# Fitting a nanobody to the loops of E2 family protein E

How do you grip a surface that mixes oily side chains with groups that would rather stay in water? That is the problem on E2 family protein E from Burkholderiales, where aromatic rings and prolines lie among aspartates, glutamines and histidines. Covering the oily parts can favor binding, but burying a polar group without a partner has a cost.

The target: MGPTDLHVERLREREPDLRLQFLPDGSQLISIPNVALPVGWNKPATEVHLVVPLGYPFAQPDCFWADTDLRLSSGALPQNAALSTPIPHMPSQAALWFSWHLQAWNAARDDLLTWLTVIRQRLGQPV

The starting nanobody: DVQLVESGGGLVQPGGSLRLSCAASESIFRLHSMAWYRQGPGEQRELVAVIQTSGTTNYADSVKGRFTISRDNAKNMVYLLMSNLRPEDTAVYYCNRINGGPWGQGTQVTVSS

Every complex here is a model, and every binding outcome is computed rather than measured. Numbering runs sequentially along each chain, with no antibody scheme.

The nanobody starts with its CDR1 loop against target Trp97 and Ser99, CDR2 hydrogen bonded to target Gln60 and Phe58, and CDR3 against target Pro53, Asp62 and Trp65. Each mutant is made from, and compared with, the working design, meaning the best so far. Substituted residues always belong to the nanobody.

## Gly100→Glu

What does an acid do at Gly100, a CDR3 residue that grazes target Asp25 and Pro88? The mutant scores far below the working design, with no reliable pose. Crowding or repulsion from Asp25 could be responsible.

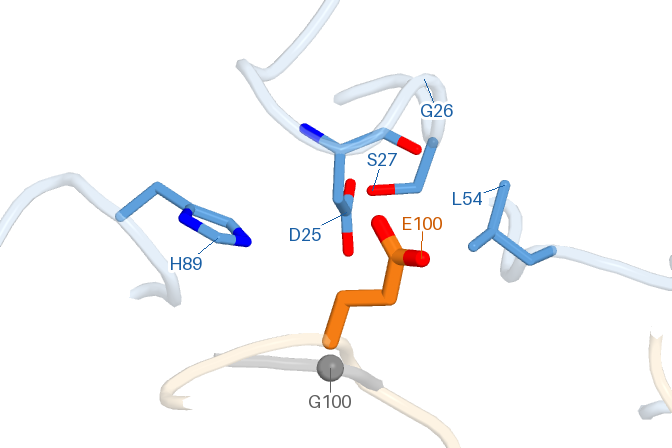
Gly100→Glu laid onto the earlier pose near target Asp25, Leu54 and His89, with the old side chain gray, the new one orange and target residues blue. Throughout, dashed lines are the polar contacts of just the one model drawn; the description keeps to bonds found in a majority of the models.

## His32→Phe

His32 in CDR1 rests on target Trp97, so how does a different ring fare? Predicted binding is stronger, and Phe32 joins the working design. It keeps Trp97 and adds target Thr85, suggesting that a nonpolar ring suits this patch.

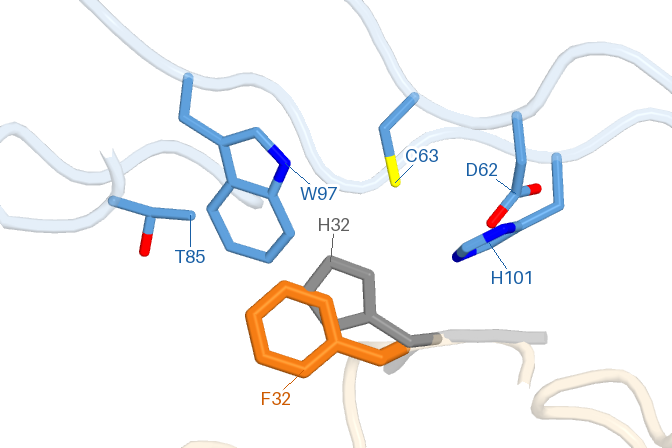
His32→Phe with target Thr85, Trp97 and His101.

## Asn99→Pro

Asn99 in CDR3 hydrogen bonds to the backbone of target Asp62 and leans on target Trp65. What happens with proline, which cannot donate that bond? Computed binding goes up sharply, and Pro99 is kept. Its ring nestles against target Val51, Asp62 and Trp65. Nonpolar contact and a stiffer loop probably outweigh the lost bond, along with another lost between nanobody Ser33 and Asp62.

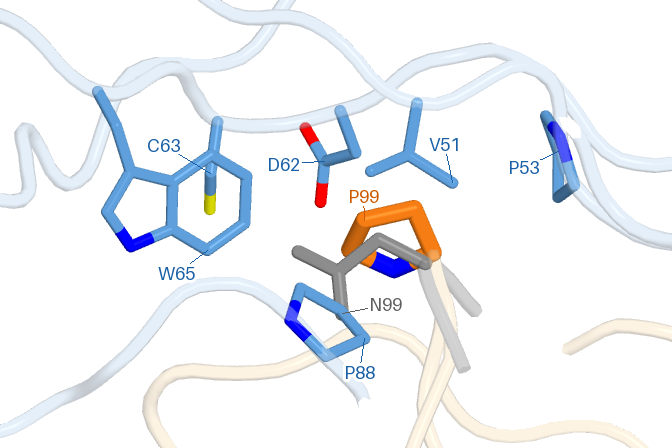
Asn99→Pro with target Val51, Asp62 and Trp65.

## Thr57→Ala

Does it matter if CDR2's Thr57, which has no steady target contact, shrinks to alanine? Predicted binding is essentially unchanged, so threonine stays. Alanine makes no lasting contact either.

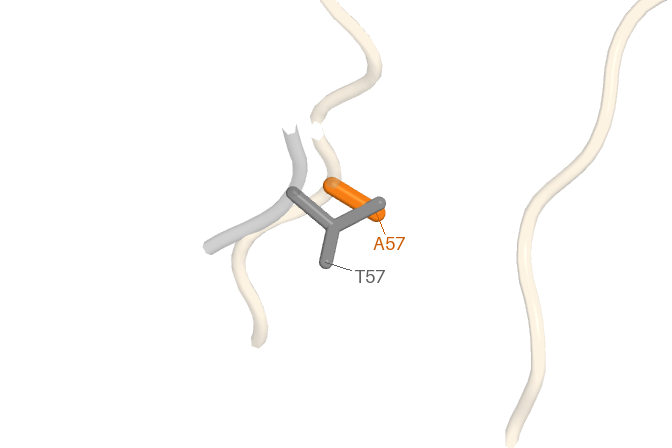
Thr57→Ala, with no target residue near enough to draw.

## Gly100→Tyr

How does an aromatic ring fare at Gly100, which brushes target Pro88? This mutant is expected to be a much weaker binder, and its placement is uncertain. Tyrosine is uncharged, so bulk or the loss of glycine's backbone freedom is the likelier problem.

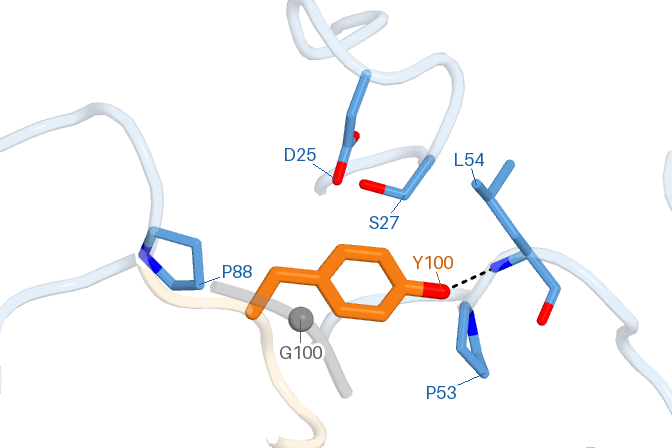
Gly100→Tyr with target Asp25, Leu54 and Pro88.

## Thr53→Pro

Thr53 in CDR2 lightly touches target His101 and Gln103. What does proline do here? Computed binding drops steeply. Yet Pro53 sits against His101, and nanobody Ser33 and Gln52 gain hydrogen bonds to the target. The contacts do not explain the loss, though proline may strain the loop.

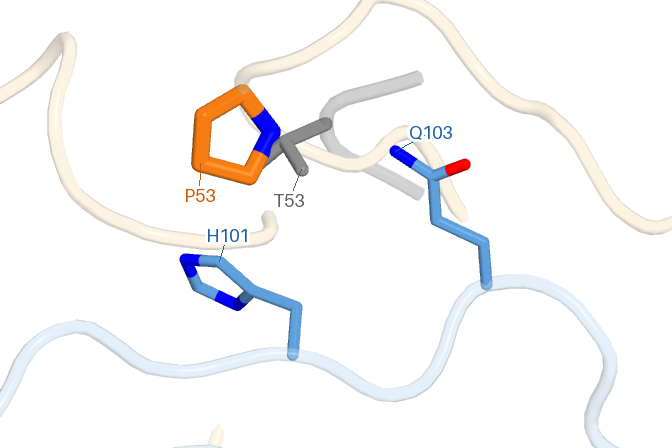
Thr53→Pro with target His101 and Gln103.

## Pro99→Asp

Pro99 lies against target Val51, Asp62 and Trp65, so how does aspartate compare? It scores far lower and yields no dependable pose. A carboxylate probably sits poorly among nonpolar groups and beside another acid.

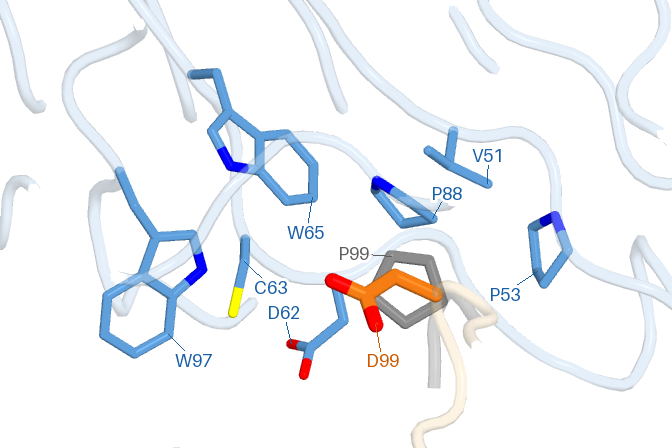
Pro99→Asp with target Val51, Asp62 and Trp65.

## Val50→Asp

What about aspartate at Val50, a CDR2 residue that skims target Phe58 and Ala59? Predicted binding is much weaker, with no trustworthy pose. Those nonpolar side chains offer a charge little in exchange for the water it would shed.

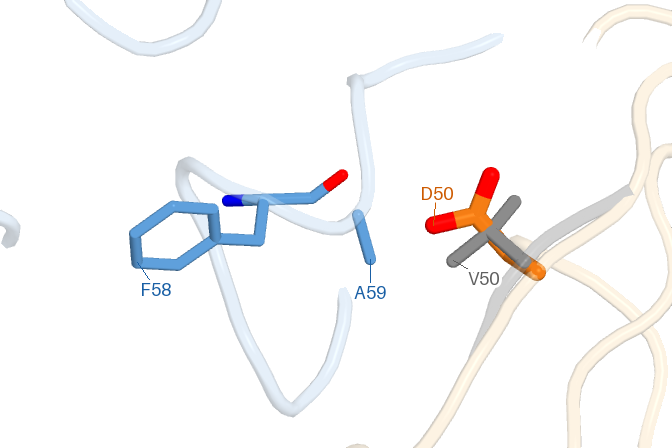
Val50→Asp laid onto the earlier pose beside target Phe58 and Ala59.

## Ile98→Lys

Ile98 in CDR3 is in light contact with target Ala59, Gln60 and Asp62. How does a positive charge do near that acid? The mutant scores far below the working design. Lys98 finds no steady partner, the pose shifts, and nanobody Leu47 and Pro99 lose target Phe58 and Val51, respectively. The position seems to favor a nonpolar side chain.

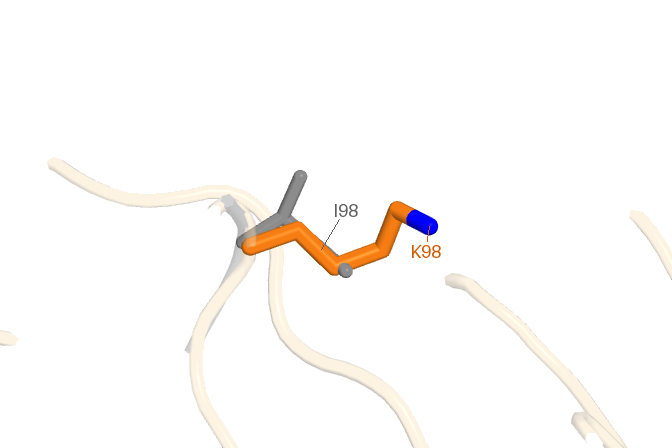
Ile98→Lys, with the old binder laid onto the new pose and no target residue near enough to draw.

## Gly100→Asn and Gly101→Arg

Both CDR3 glycines graze target Pro88, and Gly101 also grazes target His89. What if both gain polar side chains? Computed binding falls a long way. The new residues touch the target only lightly, although nanobody Pro102 gains contact with His89. Losing Gly100 may be the cause, but the pair cannot be separated.

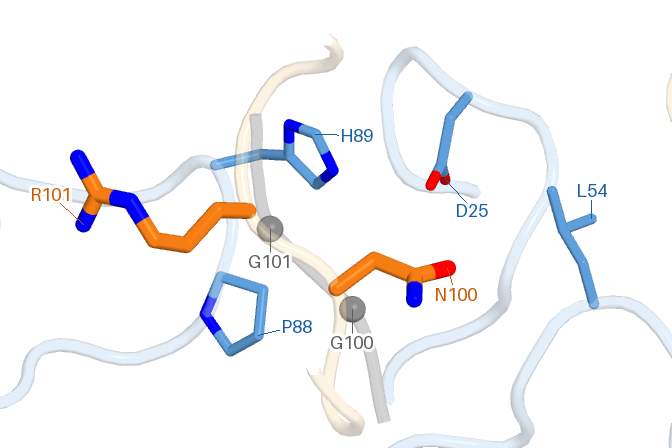
Gly100→Asn and Gly101→Arg with target Asp25, Leu54, Pro88 and His89.

## Val50→Thr

Threonine has valine's shape, with a hydroxyl in place of a methyl. How does it do at Val50, at the edge of target Phe58 and Ala59? A far weaker binder is expected, and the pose is unreliable. Even uncharged polarity appears costly here.

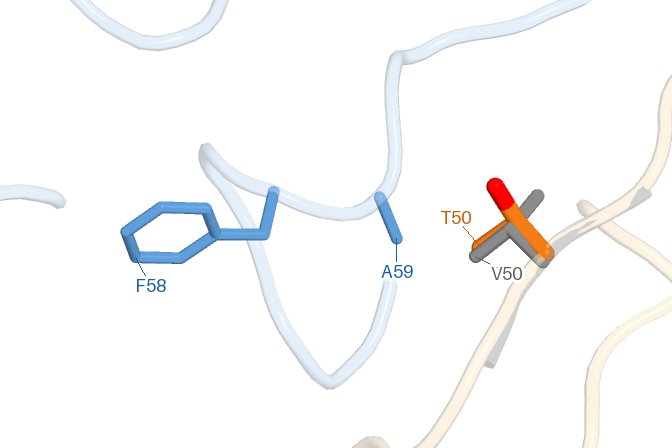
Val50→Thr with target Phe58 and Ala59.

## Asn58→Val and Gly100→Trp

Asn58 in CDR2 now just brushes target Phe58, as Gly100 does target Pro88. What happens when both turn hydrophobic? The mutant scores far lower, with no convincing pose. Tryptophan fits the pattern at position 100, leaving valine's effect unknown.

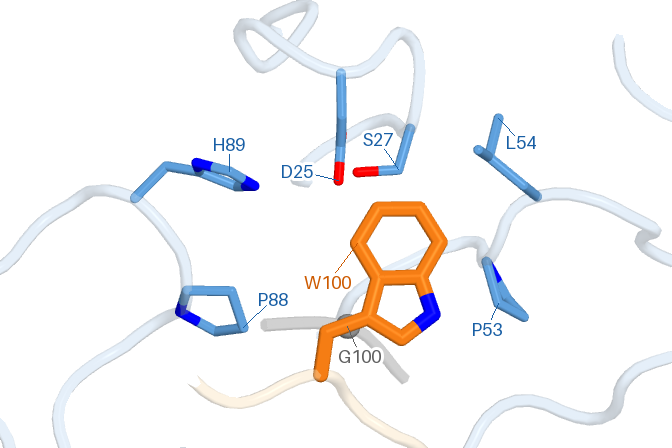
Gly100→Trp with target Asp25, Leu54 and Pro88.

## Phe32→Gly and Pro102→Arg

Phe32 covers target Thr85 and Trp97, while CDR3's Pro102 skims target His89. What comes of replacing both rings? Predicted binding is weaker. Gly32 and nanobody Leu31 both lose Trp97, and Arg102 has no steady contact. New hydrogen bonds from nanobody Arg30 and Ser33 apparently fail to compensate, though either substitution could contribute.

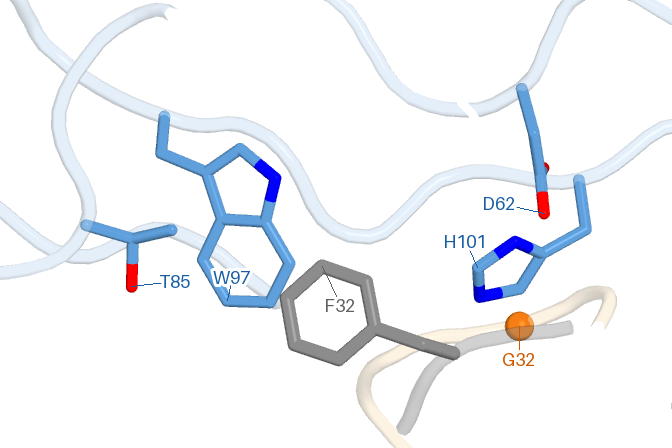
Phe32→Gly with target Thr85, Trp97 and His101.

## Phe32→Tyr and Gly100→Ala

What do smaller changes do: a hydroxyl on Phe32, against target Thr85 and Trp97, and a methyl on Gly100, near target Pro88? Computed binding goes down. Tyr32 keeps Trp97 but loses Thr85, while Ala100 settles on Pro88 and new hydrogen bonds form elsewhere. The contacts give no clear explanation, and neither substitution is tested alone.

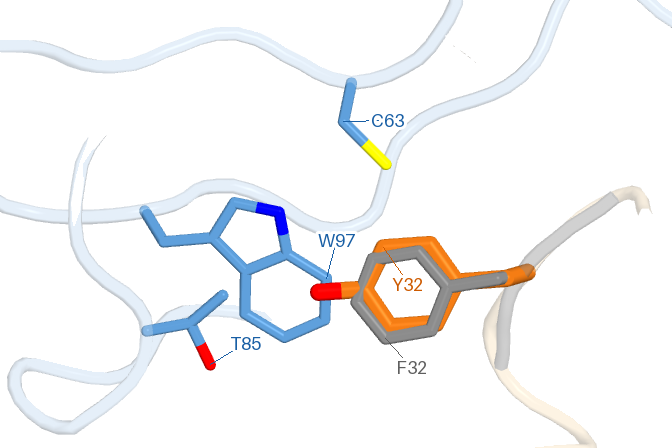
Phe32→Tyr with target Cys63, Thr85 and Trp97.

## Thr53→Ala and Asn58→Ser

Thr53 grazes target His101 and Gln103, and Asn58 grazes target Phe58. What does trimming both do? The mutant is expected to bind much more weakly. Neither shorter side chain holds a steady contact, hinting that at least one of those light touches matters.

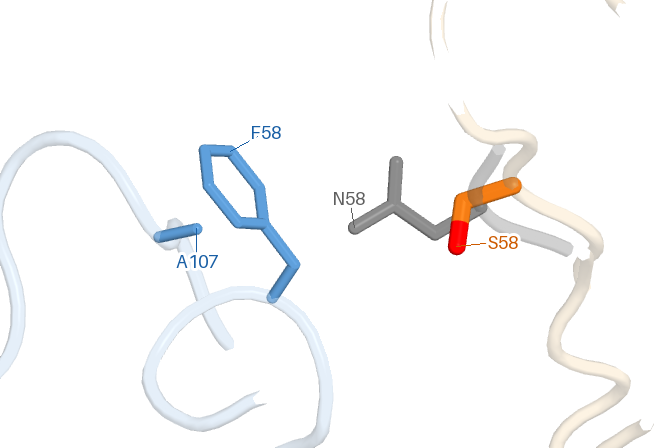
Asn58→Ser with target Phe58 and Ala107.

## Thr53→Val and Gly101→Gln

What if Thr53, near target His101 and Gln103, loses its hydroxyl while Gly101, near target Pro88 and His89, gains an amide? The pair scores above the working design, and both are carried forward. Val53 lies against His101, while Gln101 only brushes target Asp25, Pro88 and His89. Nanobody Ser33 regains its bond to target Asp62. Valine may supply the contact proline made without the strain, but the credit cannot be divided.

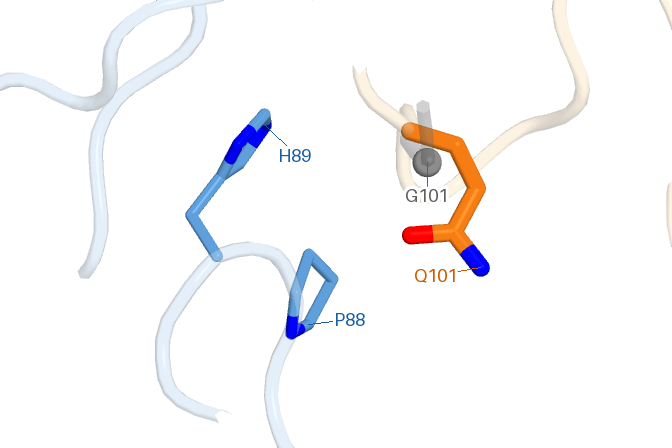
Gly101→Gln with target Pro88 and His89.

## Val50→Leu

Val50 just reaches target Phe58, so how does a longer nonpolar side chain fare? Predicted binding is far weaker. Leu50 meets target Ala59, but nanobody Asn58 loses its hydrogen bond to the Phe58 backbone. Taken with aspartate and threonine, this suggests that both size and nonpolar character matter.

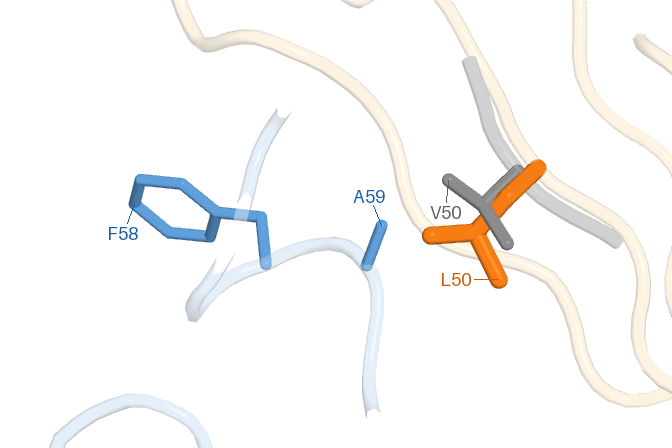
Val50→Leu with target Phe58 and Ala59.

## Asn58→Tyr and Ile98→Leu

Asn58 hydrogen bonds to the backbone of target Phe58, and Ile98 now rests on target Pro53. What follows from a ring at one and different branching at the other? Computed binding goes up, and both enter the working design. The pose shifts, putting Tyr58 against Phe58 and Leu98 against target Ala59 and Gln60. Nanobody Leu31 leaves target Trp97, Phe32 gains target His101, and Ser33 switches its bond from target Asp62 to Gln60. Aromatic contact may help, but the gain belongs to the pair.

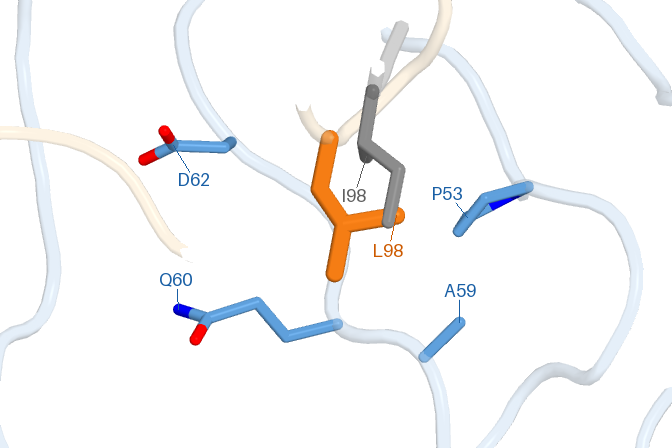
Ile98→Leu with target Pro53, Ala59, Gln60 and Asp62.

## What this target wants

The best design carries His32→Phe, Thr53→Val, Asn58→Tyr, Ile98→Leu, Asn99→Pro and Gly101→Gln. It scores far above the start, with a confidently modeled interface.

Its sequence: DVQLVESGGGLVQPGGSLRLSCAASESIFRLFSMAWYRQGPGEQRELVAVIQVSGTTYYADSVKGRFTISRDNAKNMVYLLMSNLRPEDTAVYYCNRLPGQPWGQGTQVTVSS

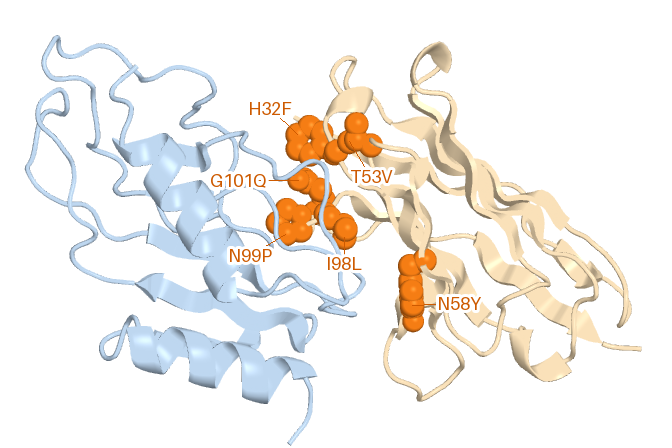
The final complex, with the target pale blue, the nanobody pale orange and side chains that differ from the start as orange spheres.

The predictions favor nonpolar and aromatic contact, most clearly from nanobody Phe32 on target Trp97 and His101, and nanobody Pro99 on target Val51, Pro61 and Asp62. They also favor Tyr58 against target Phe58 with Leu98 against target Ala59 and Gln60, and Val53 with Gln101, though only as pairs.

The framework adds modeled contacts that no substitution tests: nanobody Tyr37, Arg45 and Trp103 cover target Leu54, and nanobody Leu47 covers target Gly55, Phe58 and Ala59. Hydrogen bonds link nanobody Ser33 to target Gln60 and nanobody Trp103 to target Asp25, while nanobody Tyr37 and Gln52 bond to the backbones of target Leu54 and Trp105, respectively.

The predictions also favor keeping nanobody Val50 and Gly100, which touch the target only lightly yet score lower in every mutant that replaces them. They argue against lysine at 98, aspartate at 99 and proline at 53. Here, computed binding seems to reward nonpolar side chains of the right size and shape more than added contacts alone.